# A nanobody against a MOSC domain-containing protein

Target, a MOSC domain-containing protein: MEKKISMATIVSINISGSGGVPKLPLKTAIVRFEGVEGDLNRFRTERKNGDPGRAVSIFSMERILQLQEEGHPIDIGTAGENFTIEGIDWPKMEVGMMIRFGSTLIRLSEPCAPCSKIGGSFMENEFSRIDQNKRSGWSRWSASVIEEGAVSVGDAVYLEDI

Starting nanobody, numbered sequentially like the target: QVQLQESGGGLVQAGGSLRLSCVASGRTISDDVMVWFRQAPGKERKFVAAIWLGSTIYAESVKGRFTISRDNAKNTVHLQMNSLKPEDTAVYYCHSDRYGSRPDYWGKGTQVTVSS

The predicted pose of the binder on its target:
Amino acid sequence: MEKKISMATIVSINISGSGGVPKLPLKTAIVRFEGVEGDLNRFRTERKNGDPGRAVSIFSMERILQLQEEGHPIDIGTAGENFTIEGIDWPKMEVGMMIRFGSTLIRLSEPCAPCSKIGGSFMENEFSRIDQNKRSGWSRWSASVIEEGAVSVGDAVYLEDI
Amino acid sequence: QVQLQESGGGLVQAGGSLRLSCVASGRTISDDVMVWFRQAPGKERKFVAAIWLGSTIYAESVKGRFTISRDNAKNTVHLQMNSLKPEDTAVYYCHSDRYGSRPDYWGKGTQVTVSS
């Protein structure tokens, strides 16, 4: 039996009660099928059109740091991600992958397409810097919630087989 | 000064019940994410239950047996623990966190021991 090995960690959990960006930190969050409790997300407000694949979003701490070193004003939560994660091999992320952290299980659904709403996070409004189609492995990811649960900052992040 | 004080722990036989309380002072907890964690000897601290604005969630190992609740008038969070098992033996900690980069707080813990 193969043991789980995690090299990834939850750095921040971010929500916005008013919607939009930036999202602000929370140390422990309740994760529902509809998204992170307390977060006003587009999936919840557009539920009648139904896309459970956009319940939550994740992003790379390493990509944020790299962009900051290049001079972009991006910071944790400013691109609107719910979970800021360090240690994931982002170029290897694919649709359908299952990721566990805390007591929550999510399934990756698609790379998030950036738009002008996050332009303030980038020099010269260059939000395409995190467009998966232009720079593979640099996007945020949307995900559906497979198991509701709780997650805390510092929790280990595991890729689950099956 | 913000303080969280847990009470209600003790020794109980398997199948029994306990009710833990966490009373907060120095801060109104009605807007906080309130969490119970537990830590068994030699183990990492683990999530048990959380409540925020009336929404609740439980670890799978306690679902159906434990109930978290909040009494805002008394600035108190409770954990009702029913059908206790020896595996529930741990120090139980109350945790208070507020959205928006405010400090979080921990209680000192209360021991729960479930004998077989």

All structures and binding effects here are computed estimates that only experiment could confirm.

## The CDR3 and CDR2 side chains near target Ile15

The first design puts leucine in place of the binder's Tyr99, a CDR3 residue resting against the target's Ile15 and Leu24. The variant is predicted to engage the target more strongly than the starting nanobody and becomes the current lead. Leucine keeps both contacts and adds target Leu26, so a compact, nonpolar side chain probably suits this hydrophobic patch.

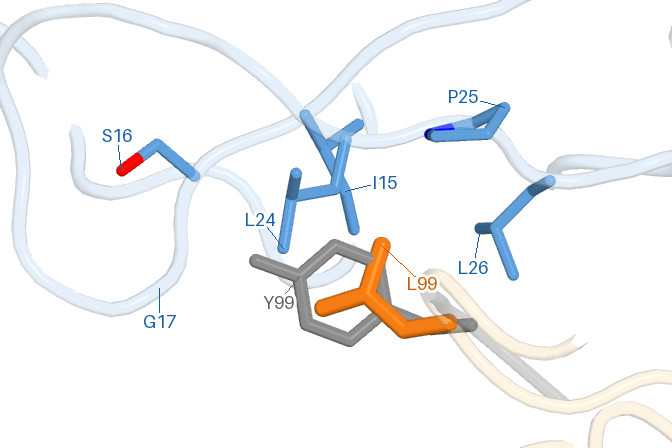
Leucine in place of Tyr99 near target Ile15, Leu24 and Leu26, with the old side chain gray, the new one orange and target residues blue. Here and below, any dashes link polar atoms that lie close in one sampled model; the text counts only contacts that most of the models share.

In CDR2, tyrosine goes in place of Trp52, which touches the target's Ile15, Leu26, Glu37 and Gly38. This form is predicted to perform better than the current lead and replaces it. Tyrosine retains only Ile15 and Glu37, so added contact cannot explain the gain; the smaller ring may simply fit more easily.

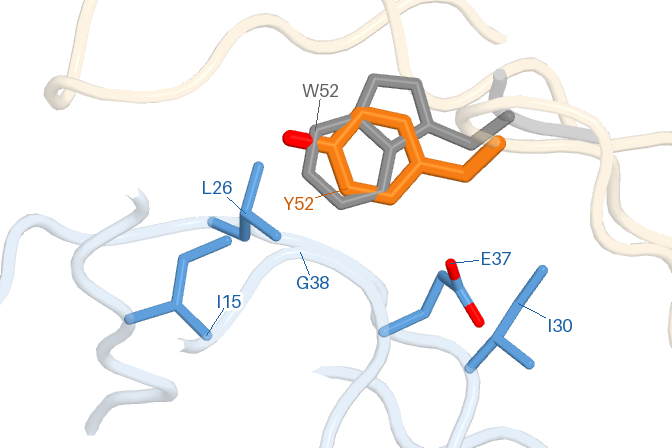
Tyrosine in place of Trp52 near target Ile15, Leu26, Glu37 and Gly38.

## CDR3 beside target Lys27

One design combines glutamate in place of Asp97 with tyrosine in place of Arg98. The aspartate lies against target Lys27 and hydrogen-bonds to its backbone, while the arginine only grazes target Pro25 and Leu26. Predicted binding worsens sharply. No reliable bound arrangement emerges, and this design alone cannot tell which mutation is responsible.

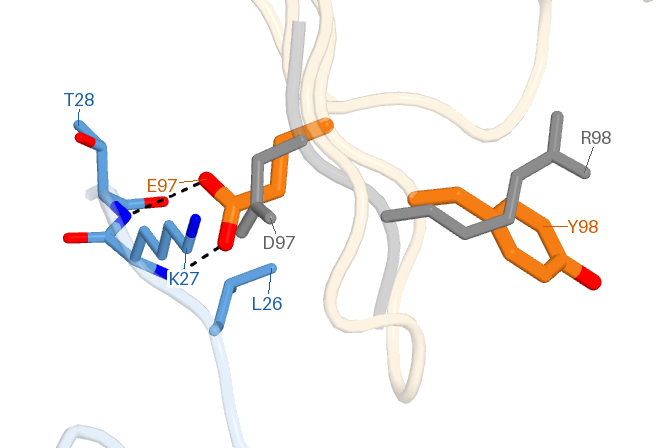
Glutamate in place of Asp97 and tyrosine in place of Arg98 near target Leu26, Lys27 and Thr28.

Histidine in place of Asp97 changes only the partner of target Lys27. The variant is expected to engage the target far less strongly than the current lead. Its placement is again uncertain, perhaps because a bulky ring cannot reproduce the hydrogen bond of a short carboxylate.

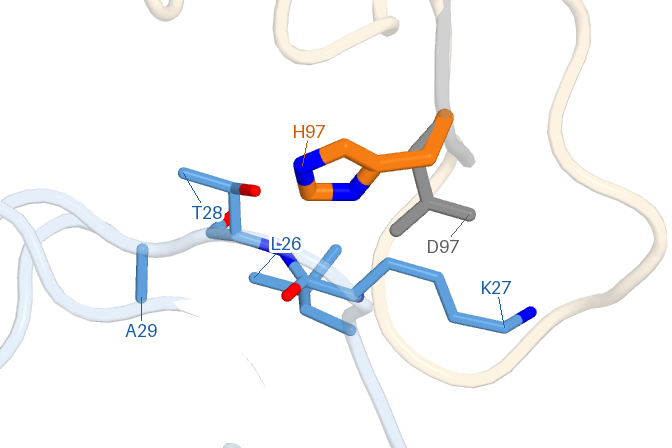
Histidine in place of Asp97, laid onto the earlier design's pose, near target Leu26, Lys27 and Thr28.

## CDR1 and CDR2 around target Ile30

Isoleucine in place of Val33 is paired with phenylalanine in place of Leu53. The CDR1 valine contacts target Leu26 and Thr28, and the CDR2 leucine brushes target Glu37 and Gly38. This form is predicted to perform worse than the current lead. Isoleucine adds target Ala29, but phenylalanine finds no lasting partner, and the binder's Tyr52 loses target Ile15. Either enlargement could disturb the fit.

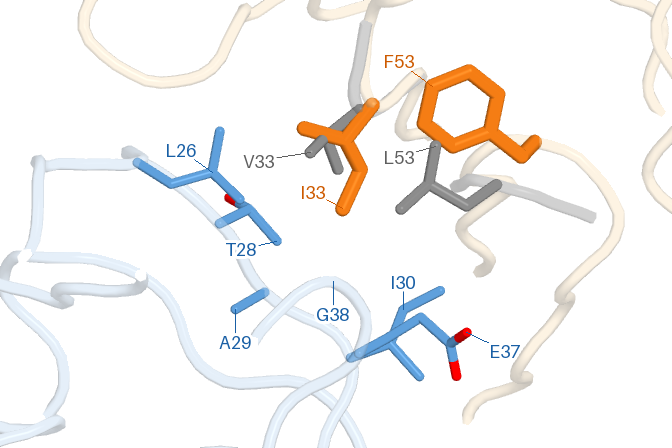
Isoleucine in place of Val33 and phenylalanine in place of Leu53 near target Leu26, Thr28, Glu37 and Gly38.

Leucine in place of Ile57 reshapes a CDR2 side chain lying against the target's Ile30, Glu148 and Gly149. Computed binding worsens. Leucine trades Glu148 for target Ala150, and since the two side chains are equally large, their branching probably matters on this strand surface.

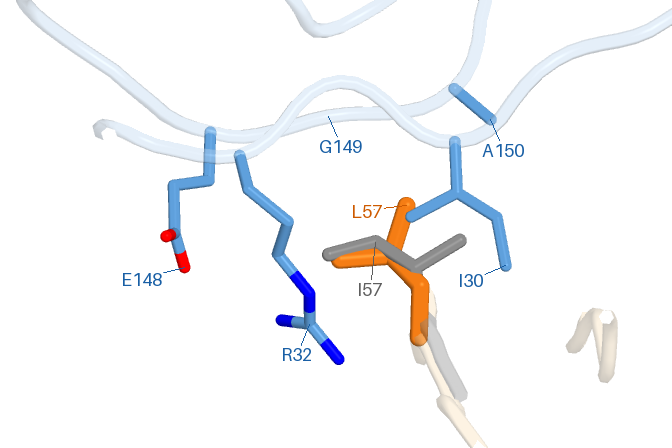
Leucine in place of Ile57 near target Ile30, Glu148, Gly149 and Ala150.

Next comes methionine in place of Thr56, whose backbone hydrogen-bonds to target Arg32. The variant is predicted to engage the target about as strongly as the current lead, which stays. Although the binder's Tyr52 loses target Ile15, the hydrogen bond survives, presumably because it needs no particular side chain.

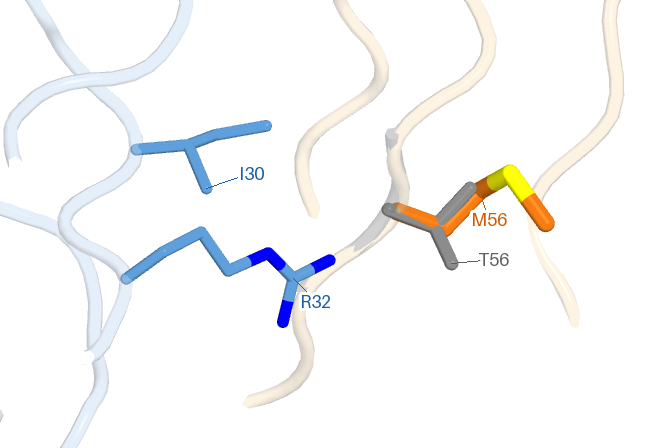
Methionine in place of Thr56 near target Ile30 and Arg32.

## The CDR3 loop along target Leu24 to Leu26

Arginine in place of Leu99 brings a charge to the position touching target Ile15, Leu24 and Leu26. This form is expected to perform worse than the current lead. All three contacts remain, but a charged group is probably unwelcome among them. The binder's Arg102 also comes close to target Lys27, where like charges may repel.

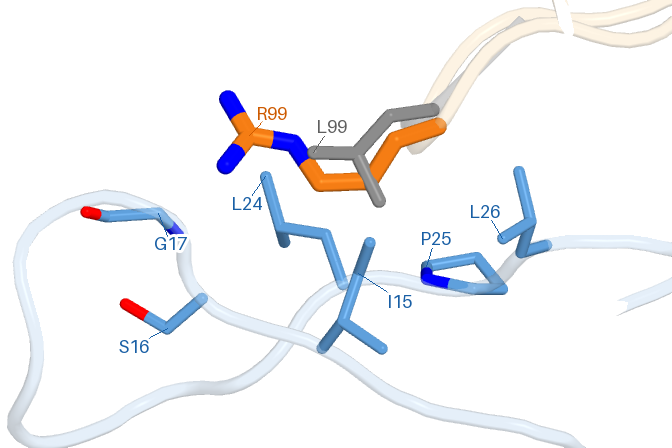
Arginine in place of Leu99 near target Ile15, Leu24 and Leu26.

Leucine in place of Ile57 returns, now with arginine in place of Gly100. The isoleucine contacts target Ile30, Glu148 and Gly149, and the glycine forms a backbone-to-backbone hydrogen bond with target Pro25. Predicted binding worsens greatly. The nanobody docks differently: its Leu57 meets target Ile15 and Leu24, while its Arg100 touches target Met61 and Ile76 and forms a salt bridge with target Glu86. The leucine alone was less costly, suggesting that the original arrangement has little room for arginine here.

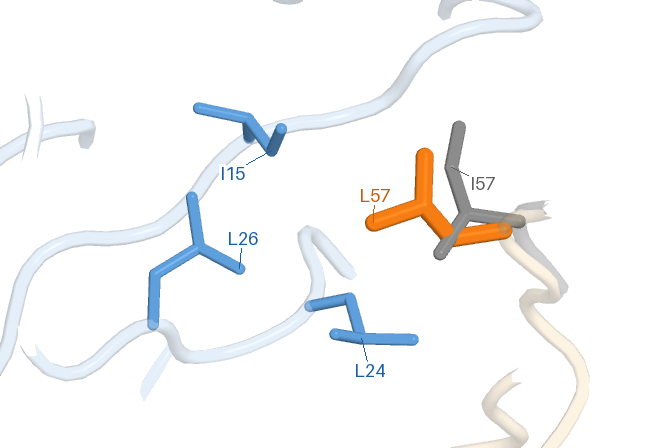
Leucine in place of Ile57, with the old binder laid onto the new pose, near target Ile15, Leu24 and Leu26.

Lysine in place of Arg98 preserves the charge of a residue that only skims target Pro25 and Leu26. The variant is predicted to engage the target about as strongly as the current lead and is not kept. Lysine is equally peripheral, which probably explains the tolerance.

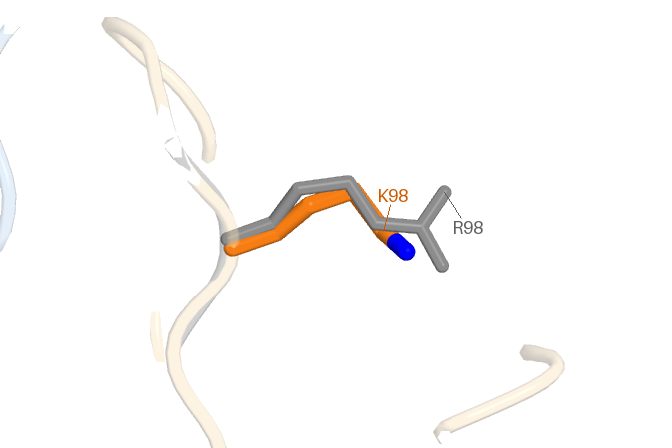
Lysine in place of Arg98, with no target residue close enough to be drawn.

## Polar contacts at target Arg32, Glu37 and Lys27

Aspartate in place of Ser55 accompanies glycine in place of Ser101. The binder's Ser55 hydrogen-bonds to target Arg32 and Glu37, whereas its Ser101 hardly reaches target Pro25. This form is computed to perform far worse than the current lead. It settles into no dependable position. Aspartate could repel Glu37 and glycine could loosen CDR3, but their effects cannot be separated.

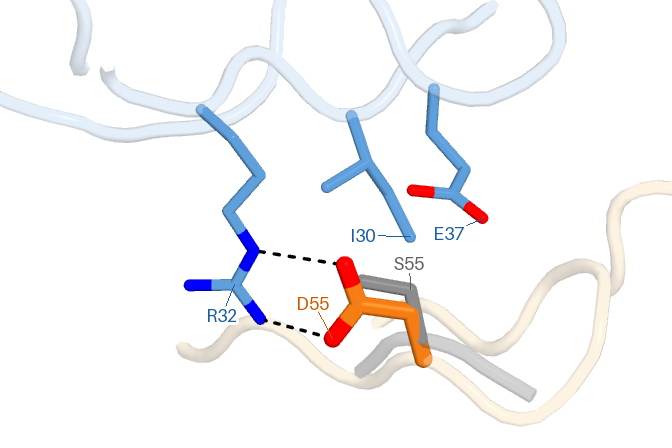
Aspartate in place of Ser55 near target Ile30, Arg32 and Glu37.

Valine in place of Ser55 changes that same partner of target Arg32 and Glu37 on its own. Predicted binding worsens sharply. No convincing complex forms, suggesting that these charged neighbours need a small hydroxyl group able to both donate and accept hydrogen bonds.

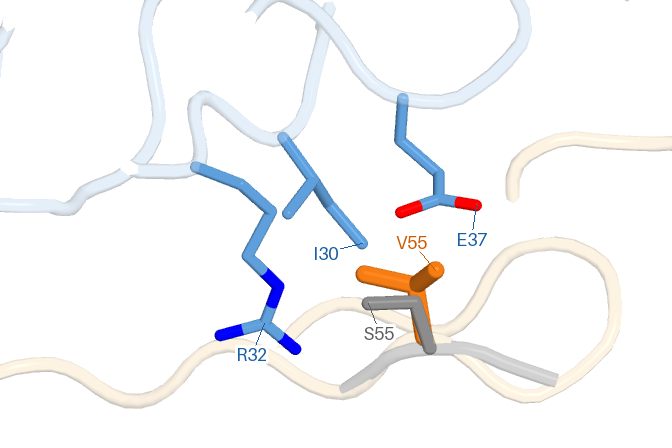
Valine in place of Ser55, laid onto the earlier design's pose, near target Ile30, Arg32 and Glu37.

Glutamate in place of Asp97, this time alone, lengthens the side chain bonded to the backbone of target Lys27. The variant is expected to engage the target far less strongly than the current lead. Glutamate keeps that bond, adds another to the backbone of target Thr28 and touches target Leu26, while the binder's Tyr52 loses target Ile15. These contacts do not explain so large a drop; the extra length may strain the fit.

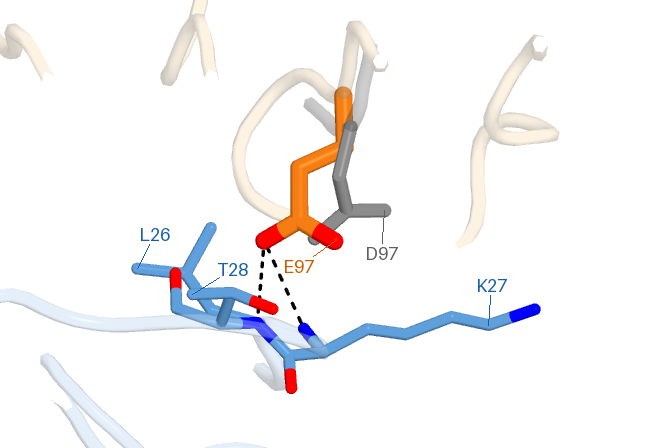
Glutamate in place of Asp97 near target Leu26, Lys27 and Thr28.

## The nonpolar contacts and the CDR2 backbone

Valine in place of Ala50 is combined with alanine in place of Leu99. The CDR2 alanine touches target Ile30, and the CDR3 leucine touches target Ile15, Leu24 and Leu26. This form is predicted to perform better than the current lead and takes over. Valine keeps Ile30, while the new alanine gives up only Leu24.

CDR2 contacts also shift. The binder's Tyr52 exchanges target Ile15 for Gly38, its Leu53 gains target Glu37, its Ser55 gains target Ile30, and its Ile57 loses target Glu148. Adding bulk at one site and trimming another may seat the nanobody better, though neither mutation can be credited separately.

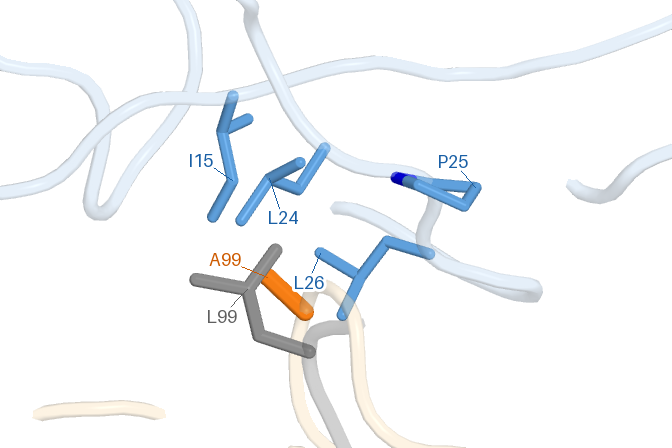
Alanine in place of Leu99 near target Ile15, Leu24 and Leu26.

Aspartate in place of Thr56 adds a negative charge where the binder's backbone bonds to target Arg32. Predicted binding holds, and the current lead is retained. The backbone bond persists with no new salt bridge, again suggesting that this side chain matters little.

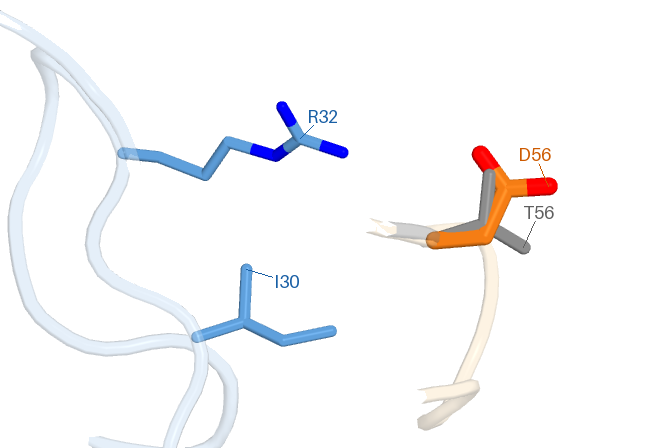
Aspartate in place of Thr56 near target Ile30 and Arg32.

## What the target favors

The best design carries valine in place of Ala50, tyrosine in place of Trp52 and alanine in place of Tyr99. Its interface is modelled with confidence, and it is predicted to bind far better than the starting nanobody.

Its sequence: QVQLQESGGGLVQAGGSLRLSCVASGRTISDDVMVWFRQAPGKERKFVAVIYLGSTIYAESVKGRFTISRDNAKNTVHLQMNSLKPEDTAVYYCHSDRAGSRPDYWGKGTQVTVSS

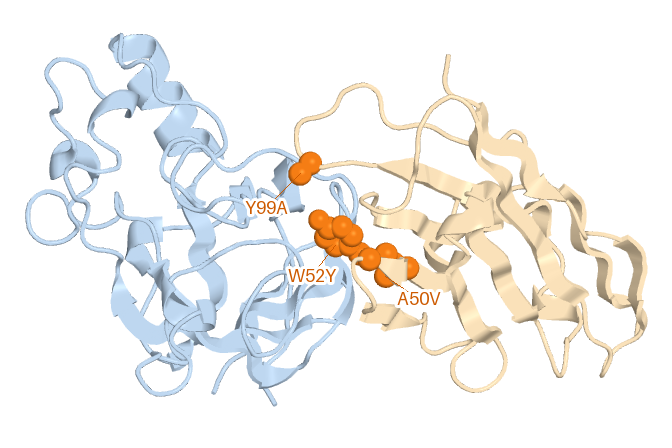
The whole final complex, with the target pale blue, the binder pale orange and side chains that differ from the start as orange spheres.

The predictions favor keeping two short polar side chains on the binder: Ser55, between target Arg32 and Glu37, and Asp97, at the backbone of target Lys27. They also support retaining the binder's Gly100, whose backbone bonds to target Pro25. The binder's Asp104 forms a salt bridge with target Lys27, although it was never varied.

For packing, they favor a compact nonpolar residue at binder position 99, tyrosine over tryptophan at 52, and isoleucine over leucine at 57. Valine at 50, against target Ile30, is supported only together with alanine at 99. Binder positions 56 and 98 tolerate the single mutations tried.

The changes to avoid, on these predictions, are arginine at binder position 99 or 100, replacement of Ser55, a larger side chain at 97, and joint enlargement of 33 and 53. This target appears to reward well-matched size and chemistry more than additional contacts.